# Side-chain substitutions in a minibinder against Immunity protein 50

The site on Immunity protein 50 posed a mixed chemical problem. Its β-strands offered backbone groups for hydrogen bonding, while their side chains placed hydrophobic surface close to acidic and basic residues. A binder had to pair with the strands, cover the nonpolar patches and accommodate the charges nearby.

Target sequence: MSASDWARLLDDPQSIQSLYDEEPDLSKCDLFHVLVDERRDSITLGFKTAQTPVRIKSEWEGKRYNSFTFYLVFSWVEQLAVQGWAAPAHKRVSIRRDPDEKLSVAITSEEASLLFRARSVVLSAARVGLVTSSV

Starting sequence of the 75-residue binder: MPKILKGYILELWFEKYYDEDDKKEKWAILAIVSDKKTGEIIFELYGPSKVTITPEKLEIYFPESGLKEIFEFEN

In silico complex, binder last:
């Protein structure tokens, strides 16, 4: 199972499949936010992509936007290990269901890794936005 | 002595910025450690950094200064 198939791993796959025919490739999204709870039993990952939804919600109609932001909230997290994590350039994001039915999550780059296992993942705080490019 | 963390939230915000000296985009981290109950910021720093988390500690390394901020987890 690849990063492009992550929608099926959500508790509610329709939360993203209602907006996309093919969910965004997490490795091509900007990972802009990581939140870790005290006990490391919950991790939230914030992604932003220029690949805007093909189907929009009514609350987004009439708005100008060029980006889509969403969070993945992982629960019952275990075995969190972060090694030298820095800027998210050239990262690979992998989410897979293991034989024991838990999820294994890996975000890796040439010299850095963020690894954990979780029981569940939900999509949260999905929204469109307007990013002004200065490059 | 490393600080002992109890009841915290760790946030890492990754931000692109334009570096006028190198004339290119670069990445920086805004790292925030806050008290989970009160929301009070215990530690906050912005800049190029690397984060390491083990079962024993949270470490934030700032390569430009060589400084390390180390927080130990309470078991």
């Amino acid at each position: 199972m690849s990063a492009s198939d992550w929608a099926r791993l959500l508790d509610d796959p329709q939360s993203i499949q209602s907006l996309y025919d093919e969910e965004p490739d997490l490795s091509k999204c900007d990972l802009f936010h990581v939140l870790v709870d005290e006990r490391r039993d919950s991790i939230t990952l914030g992604f932003k992509t220029a690949q805007t939804p093909v189907r929009i919600k009514s609350e987004w109609e009439g708005k100008r936007y060029n980006s889509f932001t969403f969070y993945l909230v992982f629960s019952w997290v275990e075995q969190l290990a972060v090694q030298g994590w820095a800027a998210p350039a050239h990262k690979r994001v992998s989410i897979r269901r293991d034989p024991d039915e838990k999820l294994s999550v890996a975000i890796t780059s040439e010299e850095a890794s963020l690894l954990f296992r979780a029981r569940s993942v939900v999509l949260s705080a999905a929204r469109v936005g307007l990013v002004t490019s200065s490059v | 002595m490393p600080k002992i963390l109890k009841g915290y939230i760790l946030e890492l915000w990754f931000e692109k910025y334009y570096d006028e000296d190198d004339k290119k985009e670069k990445w920086a981290i805004l790292a925030i450690v806050s008290d989970k109950k009160t929301g009070e910021i215990i530690f906050e720093l912005y800049g190029p950094s690397k984060v390491t988390i083990t079962p024993e500690k949270l470490e934030i390394y700032f390569p430009e200064s060589g400084l390390k901020e180390i927080f130990e987890f309470e078991n």

Every structure and binding outcome described here was computed, and none was measured in an experiment.

In the starting model, binder strand 1 paired with the target backbone through Y8, L10, L12 and F14, which met target E38, V36, V34 and F32, respectively. Binder strand 4 formed a second pairing, with V51 bonded to target G84 and W85, and I53 to target V82. Each candidate was made from the current lead, the best design up to that point, and every substitution was in the binder.

## L to M at position 10, T to L at position 52

The interaction made by the candidate with L to M at position 10 and T to L at position 52 was predicted to lose strength against the starting design. Binder L10 had rested on target V36, and T52 had hydrogen-bonded to the backbone of target G84. The candidate could not be placed reliably, and neither substitution could be blamed alone.

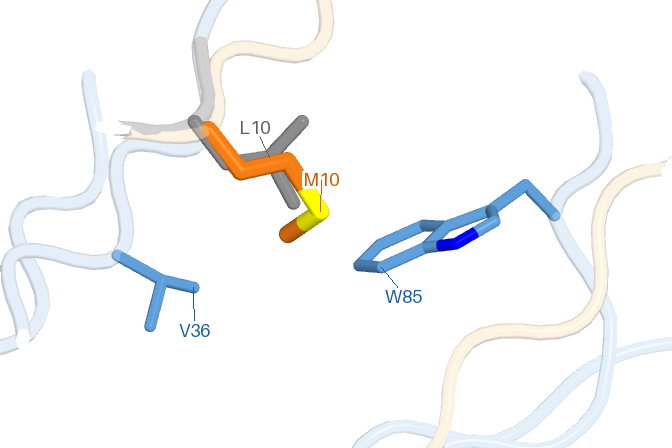
L to M at position 10 near target V36 and W85, with the old side chain gray, the new one orange and target residues blue. Dashes in these pictures mark polar contacts in a single prediction; the text counts only contacts that most of the models share.

## Y to E at position 8

What Y to E at position 8 did to predicted binding was weaken it. In strand 1, the tyrosine had packed against target E38 and hydrogen-bonded to its backbone. No dependable pose emerged, but losing the ring and setting one acid beside another were both plausible costs.

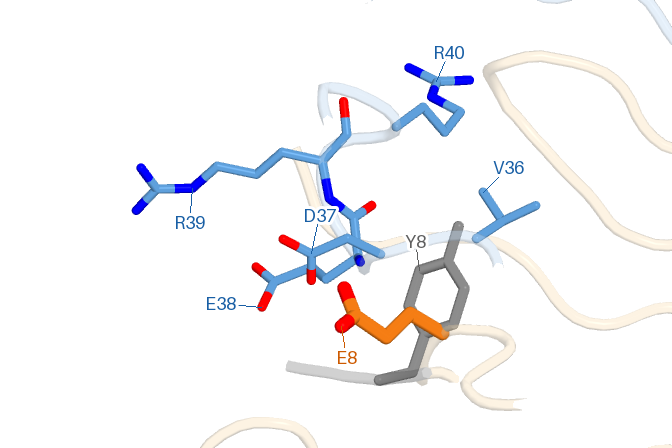
Y to E at position 8, laid onto the earlier design's pose, with target V36 through R40.

## W to Y at position 13

In modelled binding, the candidate with W to Y at position 13 was impaired. The strand 1 tryptophan had covered target F32 and H33. The new pose was uncertain, though the result suggested that a smaller aromatic ring could not replace the broad indole.

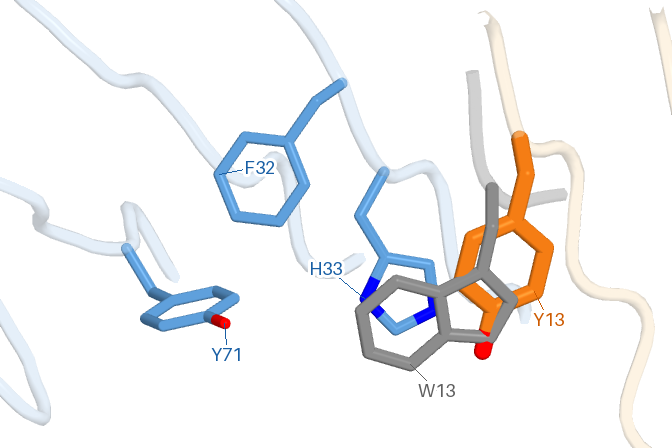
W to Y at position 13, with target F32, H33 and Y71.

## W to S at position 13

With W to S at position 13, the computed interaction lost strength against the current lead. Serine offered little surface for target F32 and H33, and the model settled on no clear pose. Both replacements at this position pointed to a need for a large packing face.

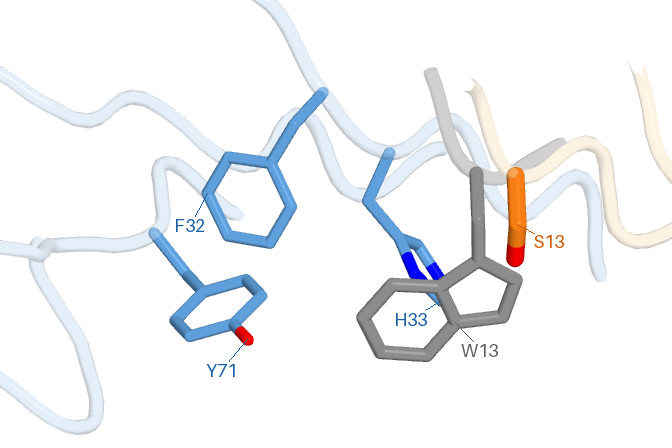
W to S at position 13, with target F32, H33 and Y71.

## I to K at position 9, T to V at position 52

The predicted effect of I to K at position 9 with T to V at position 52 was to weaken binding. Lysine put a charge where binder I9 had touched target L35, and valine removed the hydroxyl from a residue that had bonded to target G84. Either could have mattered, and no trustworthy pose distinguished them.

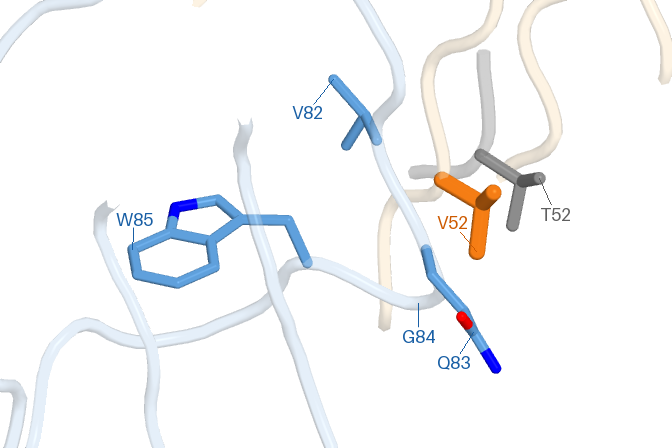
T to V at position 52, laid onto the earlier design's pose, with target V82 through W85.

## W to V at position 27, T to W at position 52

Binding-wise, the candidate with W to V at position 27 and T to W at position 52 was predicted to be impaired. It shrank the strand 2 side chain that had lain against target A87 and put a bulky ring beside target G84. Its placement was unresolved, leaving lost packing and crowding as possible causes.

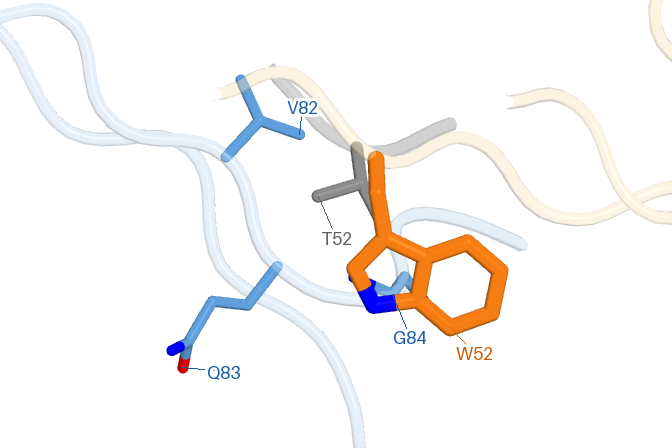
T to W at position 52, with target V82, Q83 and G84.

## E to R at position 25, K to Q at position 50

The interaction made with E to R at position 25 and K to Q at position 50 lost predicted strength against the current lead. Binder E25, in strand 2, had made no lasting target contact, while K50, in strand 4, had leaned on target G84. Both substitutions altered charge, but without a reliable pose the cause stayed open.

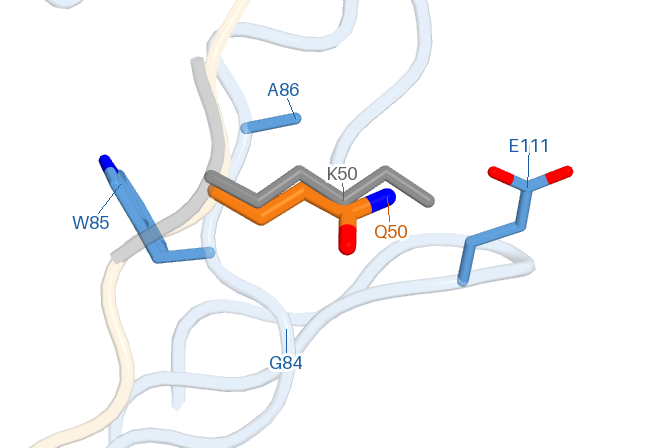
K to Q at position 50, with target G84, W85, A86 and E111.

## K to F at position 6, K to A at position 50

What K to F at position 6 and K to A at position 50 did to modelled binding was weaken it, leaving the pose in doubt. Binder loop residue K6 had only grazed target E38. Alanine probably gave up the packing of binder K50 on target G84, although position 50 was never changed alone.

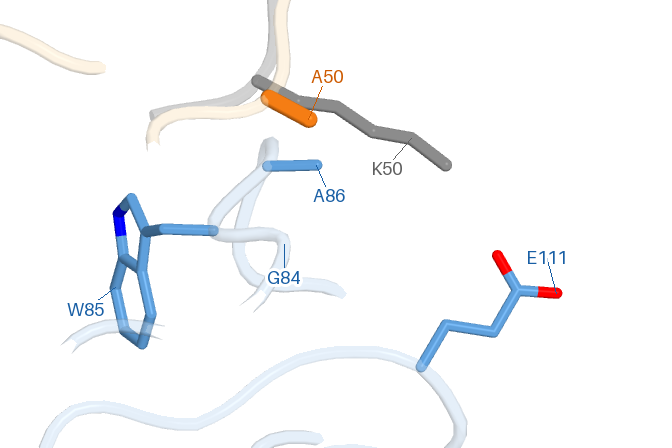
K to A at position 50, with target G84, W85, A86 and E111.

## L to F at position 10

For the candidate with L to F at position 10, predicted binding was impaired and no convincing pose emerged. Leucine had combined backbone pairing and packing at target V36, where a larger, rigid ring may have fitted poorly. The starting design remained the current lead.

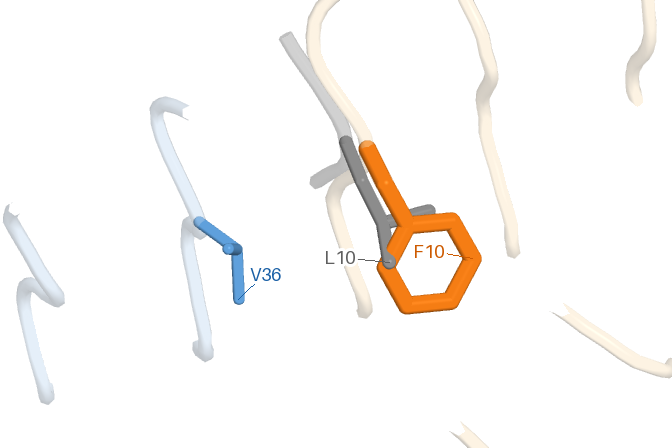
L to F at position 10, beside target V36.

## K to S at position 36

The interaction made by the candidate with K to S at position 36 gained a great deal of predicted strength over the current lead. The loop lysine had formed a salt bridge with target D37, whereas serine hydrogen-bonded to target E38 and touched target R39.

Elsewhere, binder I4 gained packing against target V36, D41 and V77, while binder F14 lost its contact with target L31. The shorter side chain may have let the binder reseat and bury I4, more than repaying the lost salt bridge. This candidate became the current lead.

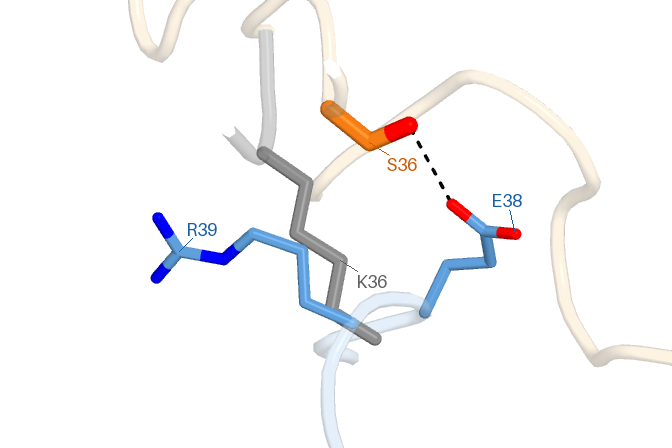
K to S at position 36, with the old binder laid onto the new pose beside target E38 and R39.

## K to H at position 3, L to P at position 12

What K to H at position 3 and L to P at position 12 did to predicted binding was weaken it severely. Binder loop residue K3 had touched target E38, and L12 had paired and packed with target V34. Proline lacks an amide hydrogen and distorts strands, making it the likelier cause, but it was not tested alone and the pose was unreliable.

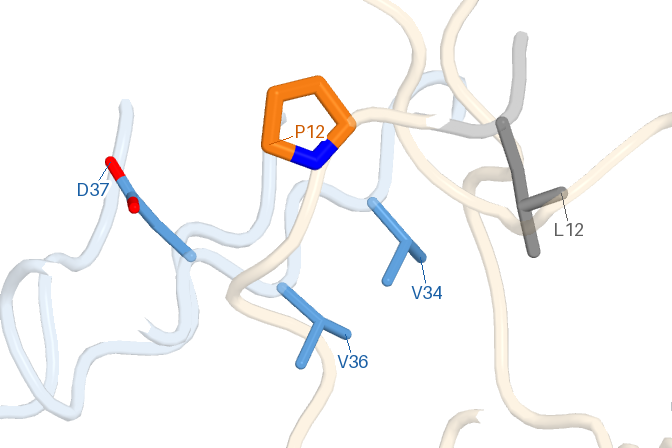
L to P at position 12, laid onto the earlier design's pose, with target V34, D37 and V36.

## S to A at position 49

In modelled binding, the candidate with S to A at position 49 was improved. This loop residue just before strand 4 only brushed target W85 and A86, both before and after, so the contacts did not explain the gain. Binder A49 was carried forward with S36.

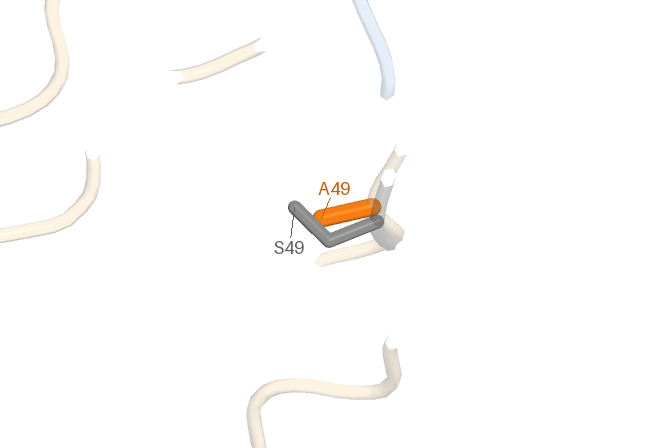
S to A at position 49, with no target residue close enough to be drawn.

## L to A at position 10, L to Y at position 12

With L to A at position 10 and L to Y at position 12, the computed interaction lost much of its strength against the current lead. The leucines had sat against target V36 and V34, respectively. No firm pose was obtained, but alanine could have left a gap and tyrosine could have crowded the paired strands.

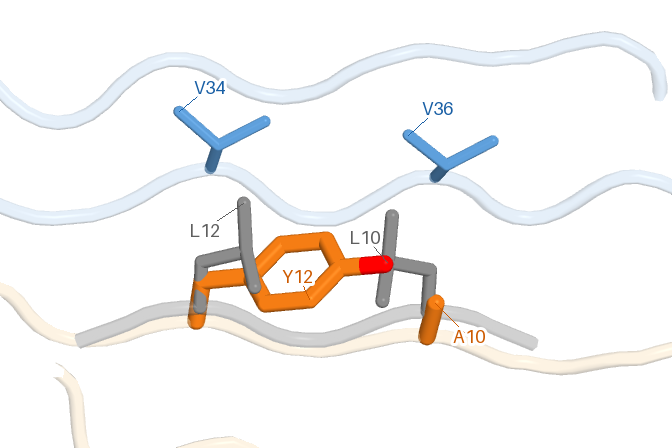
L to Y at position 12 and L to A at position 10, with target V34 and V36.

## Y to A at position 8

The predicted effect of Y to A at position 8 was to weaken binding greatly. In the current lead, Y8 made only glancing contact with target V36 and E38. Alanine hydrogen-bonded through its backbone to target E38, and binder I9 and F73 gained packing on target L35 and E38, respectively.

However, binder I4 lost its hold on target V36, D41 and V77. The tyrosine may therefore have helped position the binder's N-terminal loop, a role its direct contacts would not reveal. Y8 was retained.

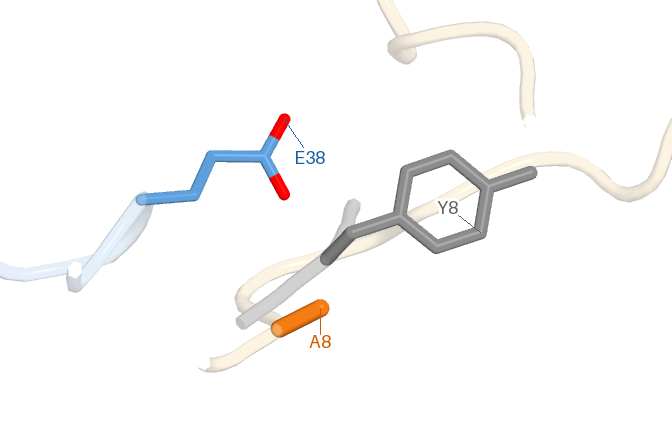
Y to A at position 8, beside target E38.

## Y to D at position 61

Binding-wise, the candidate with Y to D at position 61 was essentially unchanged in the prediction. Neither residue at this strand 5 position held a persistent target contact, consistent with its tolerance of such different chemistry. The substitution was not kept.

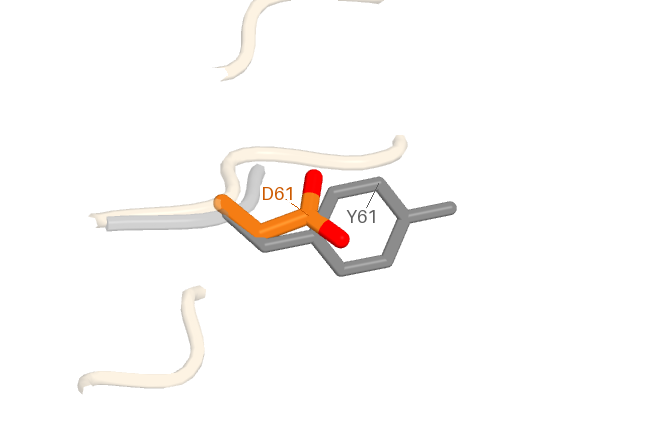
Y to D at position 61, with no target residue near enough to appear.

## E to M at position 11

The interaction made with E to M at position 11 roughly kept the predicted strength of the current lead. Both side chains lay across target H33 and L35, suggesting that their length mattered more than their charge. The backbone of binder L12 added a hydrogen bond to target H33 without evident benefit, and the lead kept E11.

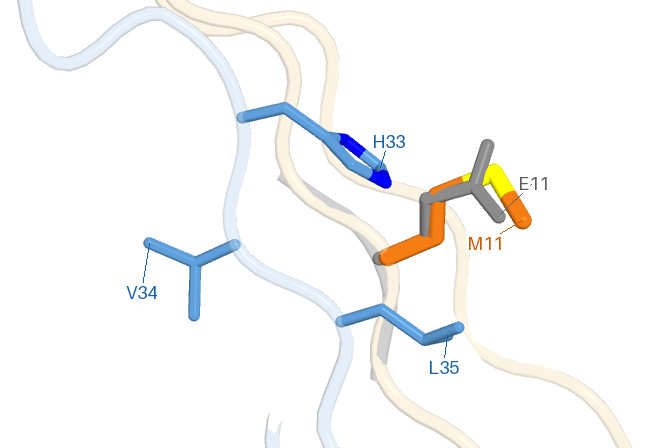
E to M at position 11, with target H33, V34 and L35.

## S to K at position 36

What S to K at position 36 did to computed binding was weaken it. The restored lysine replaced serine's hydrogen bond to target E38 with a salt bridge, and packed against target E38 and R39. Lysine thus trailed serine whichever acid it paired with, perhaps because ordering and desolvating a long, charged side chain cost more than the pairing returned. Serine stayed.

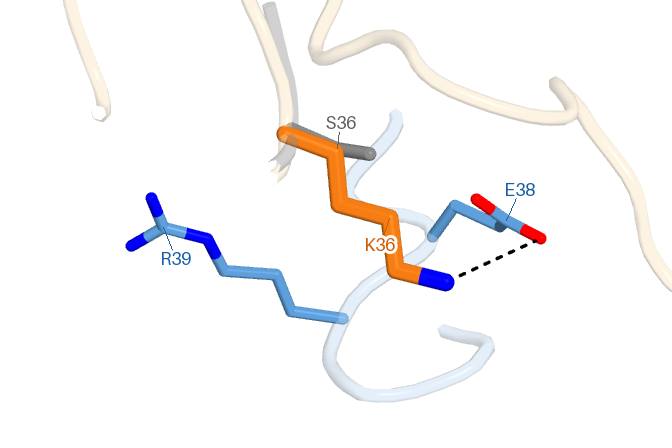
S to K at position 36, with target E38 and R39.

## M to H at position 1, S to L at position 65

For the candidate with M to H at position 1 and S to L at position 65, predicted binding was improved. Binder M1 had packed against target W76, whereas histidine found no stable partner. Loop position 65 made no consistent target contact in either form. The contacts did not account for the gain, and both substitutions entered the current lead without either earning separate credit.

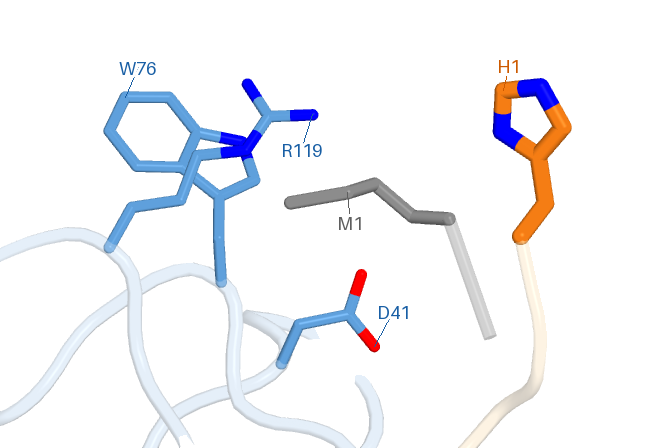
M to H at position 1, with target D41, W76 and R119.

## E to H at position 11, L to A at position 12

With E to H at position 11 and L to A at position 12, the modelled interaction lost strength against the current lead. Histidine hydrogen-bonded to target H33 and still touched L35. Alanine preserved the backbone pairing with target V34 but no longer packed against it.

Binder W13 also lost contact with target F32, while the backbone of binder K6 gained a hydrogen bond to target E38 and binder F14 reached target A86. Reduced hydrophobic packing was a plausible cause, though the substitutions were not separated. Neither was kept.

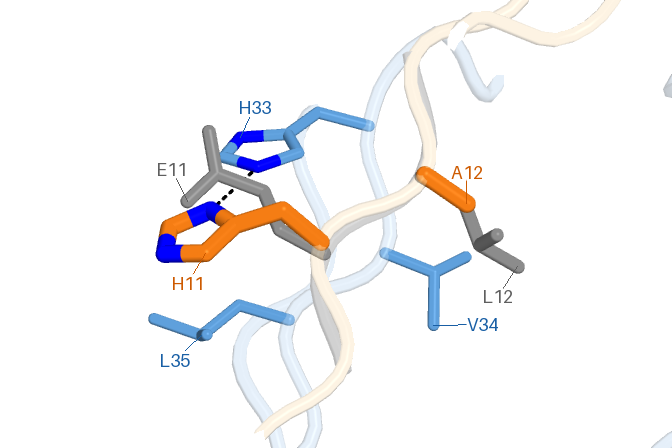
E to H at position 11 and L to A at position 12, with target H33, V34 and L35.

## The resulting design and what the target wanted

The best design overall carried M to H at position 1, K to S at position 36, S to A at position 49 and S to L at position 65. Its interface was modelled with confidence, and its predicted binding was far better than that of the starting design.

Final sequence: HPKILKGYILELWFEKYYDEDDKKEKWAILAIVSDSKTGEIIFELYGPAKVTITPEKLEIYFPELGLKEIFEFEN

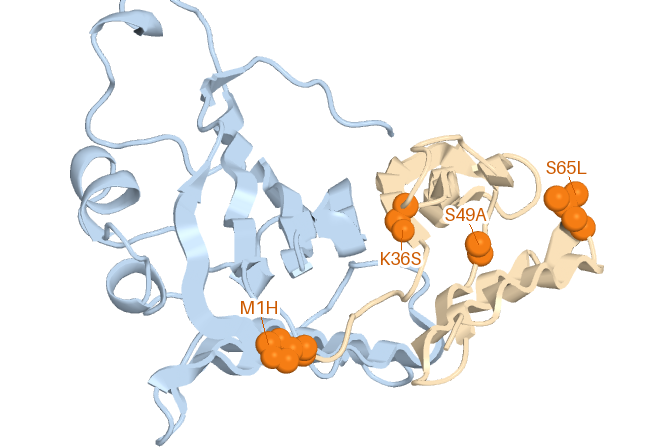
The whole final complex, with the target pale blue, the binder pale orange and side chains that differ from the start as orange spheres.

The predictions favored backbone pairing backed by hydrophobic packing. Binder L10, L12 and F14 paired and packed with target V36, V34 and F32, while binder V51 and I53 paired with the target's second stretch and covered V82 and L80. Binder W13 supplied a broad ring over target F32 and H33, and binder I4 an aliphatic contact with target V36 and V77, apparently supported by binder Y8. Binder W27, K50 and T52 also met the target, but their individual importance was not isolated.

Beside target E38, the predictions preferred a small polar serine at binder position 36 to a salt-bridging lysine. They also favored binder A49 and the combination of H1 and L65, for reasons the contacts left open, and tolerated methionine at position 11 and aspartate at position 61. They argued against shrinking binder Y8 or W13 and against an aromatic ring at position 10. Every candidate that replaced leucine at position 10 or 12 lost predicted strength, usually alongside another substitution, so keeping both leucines against the target's valines was the best-supported choice.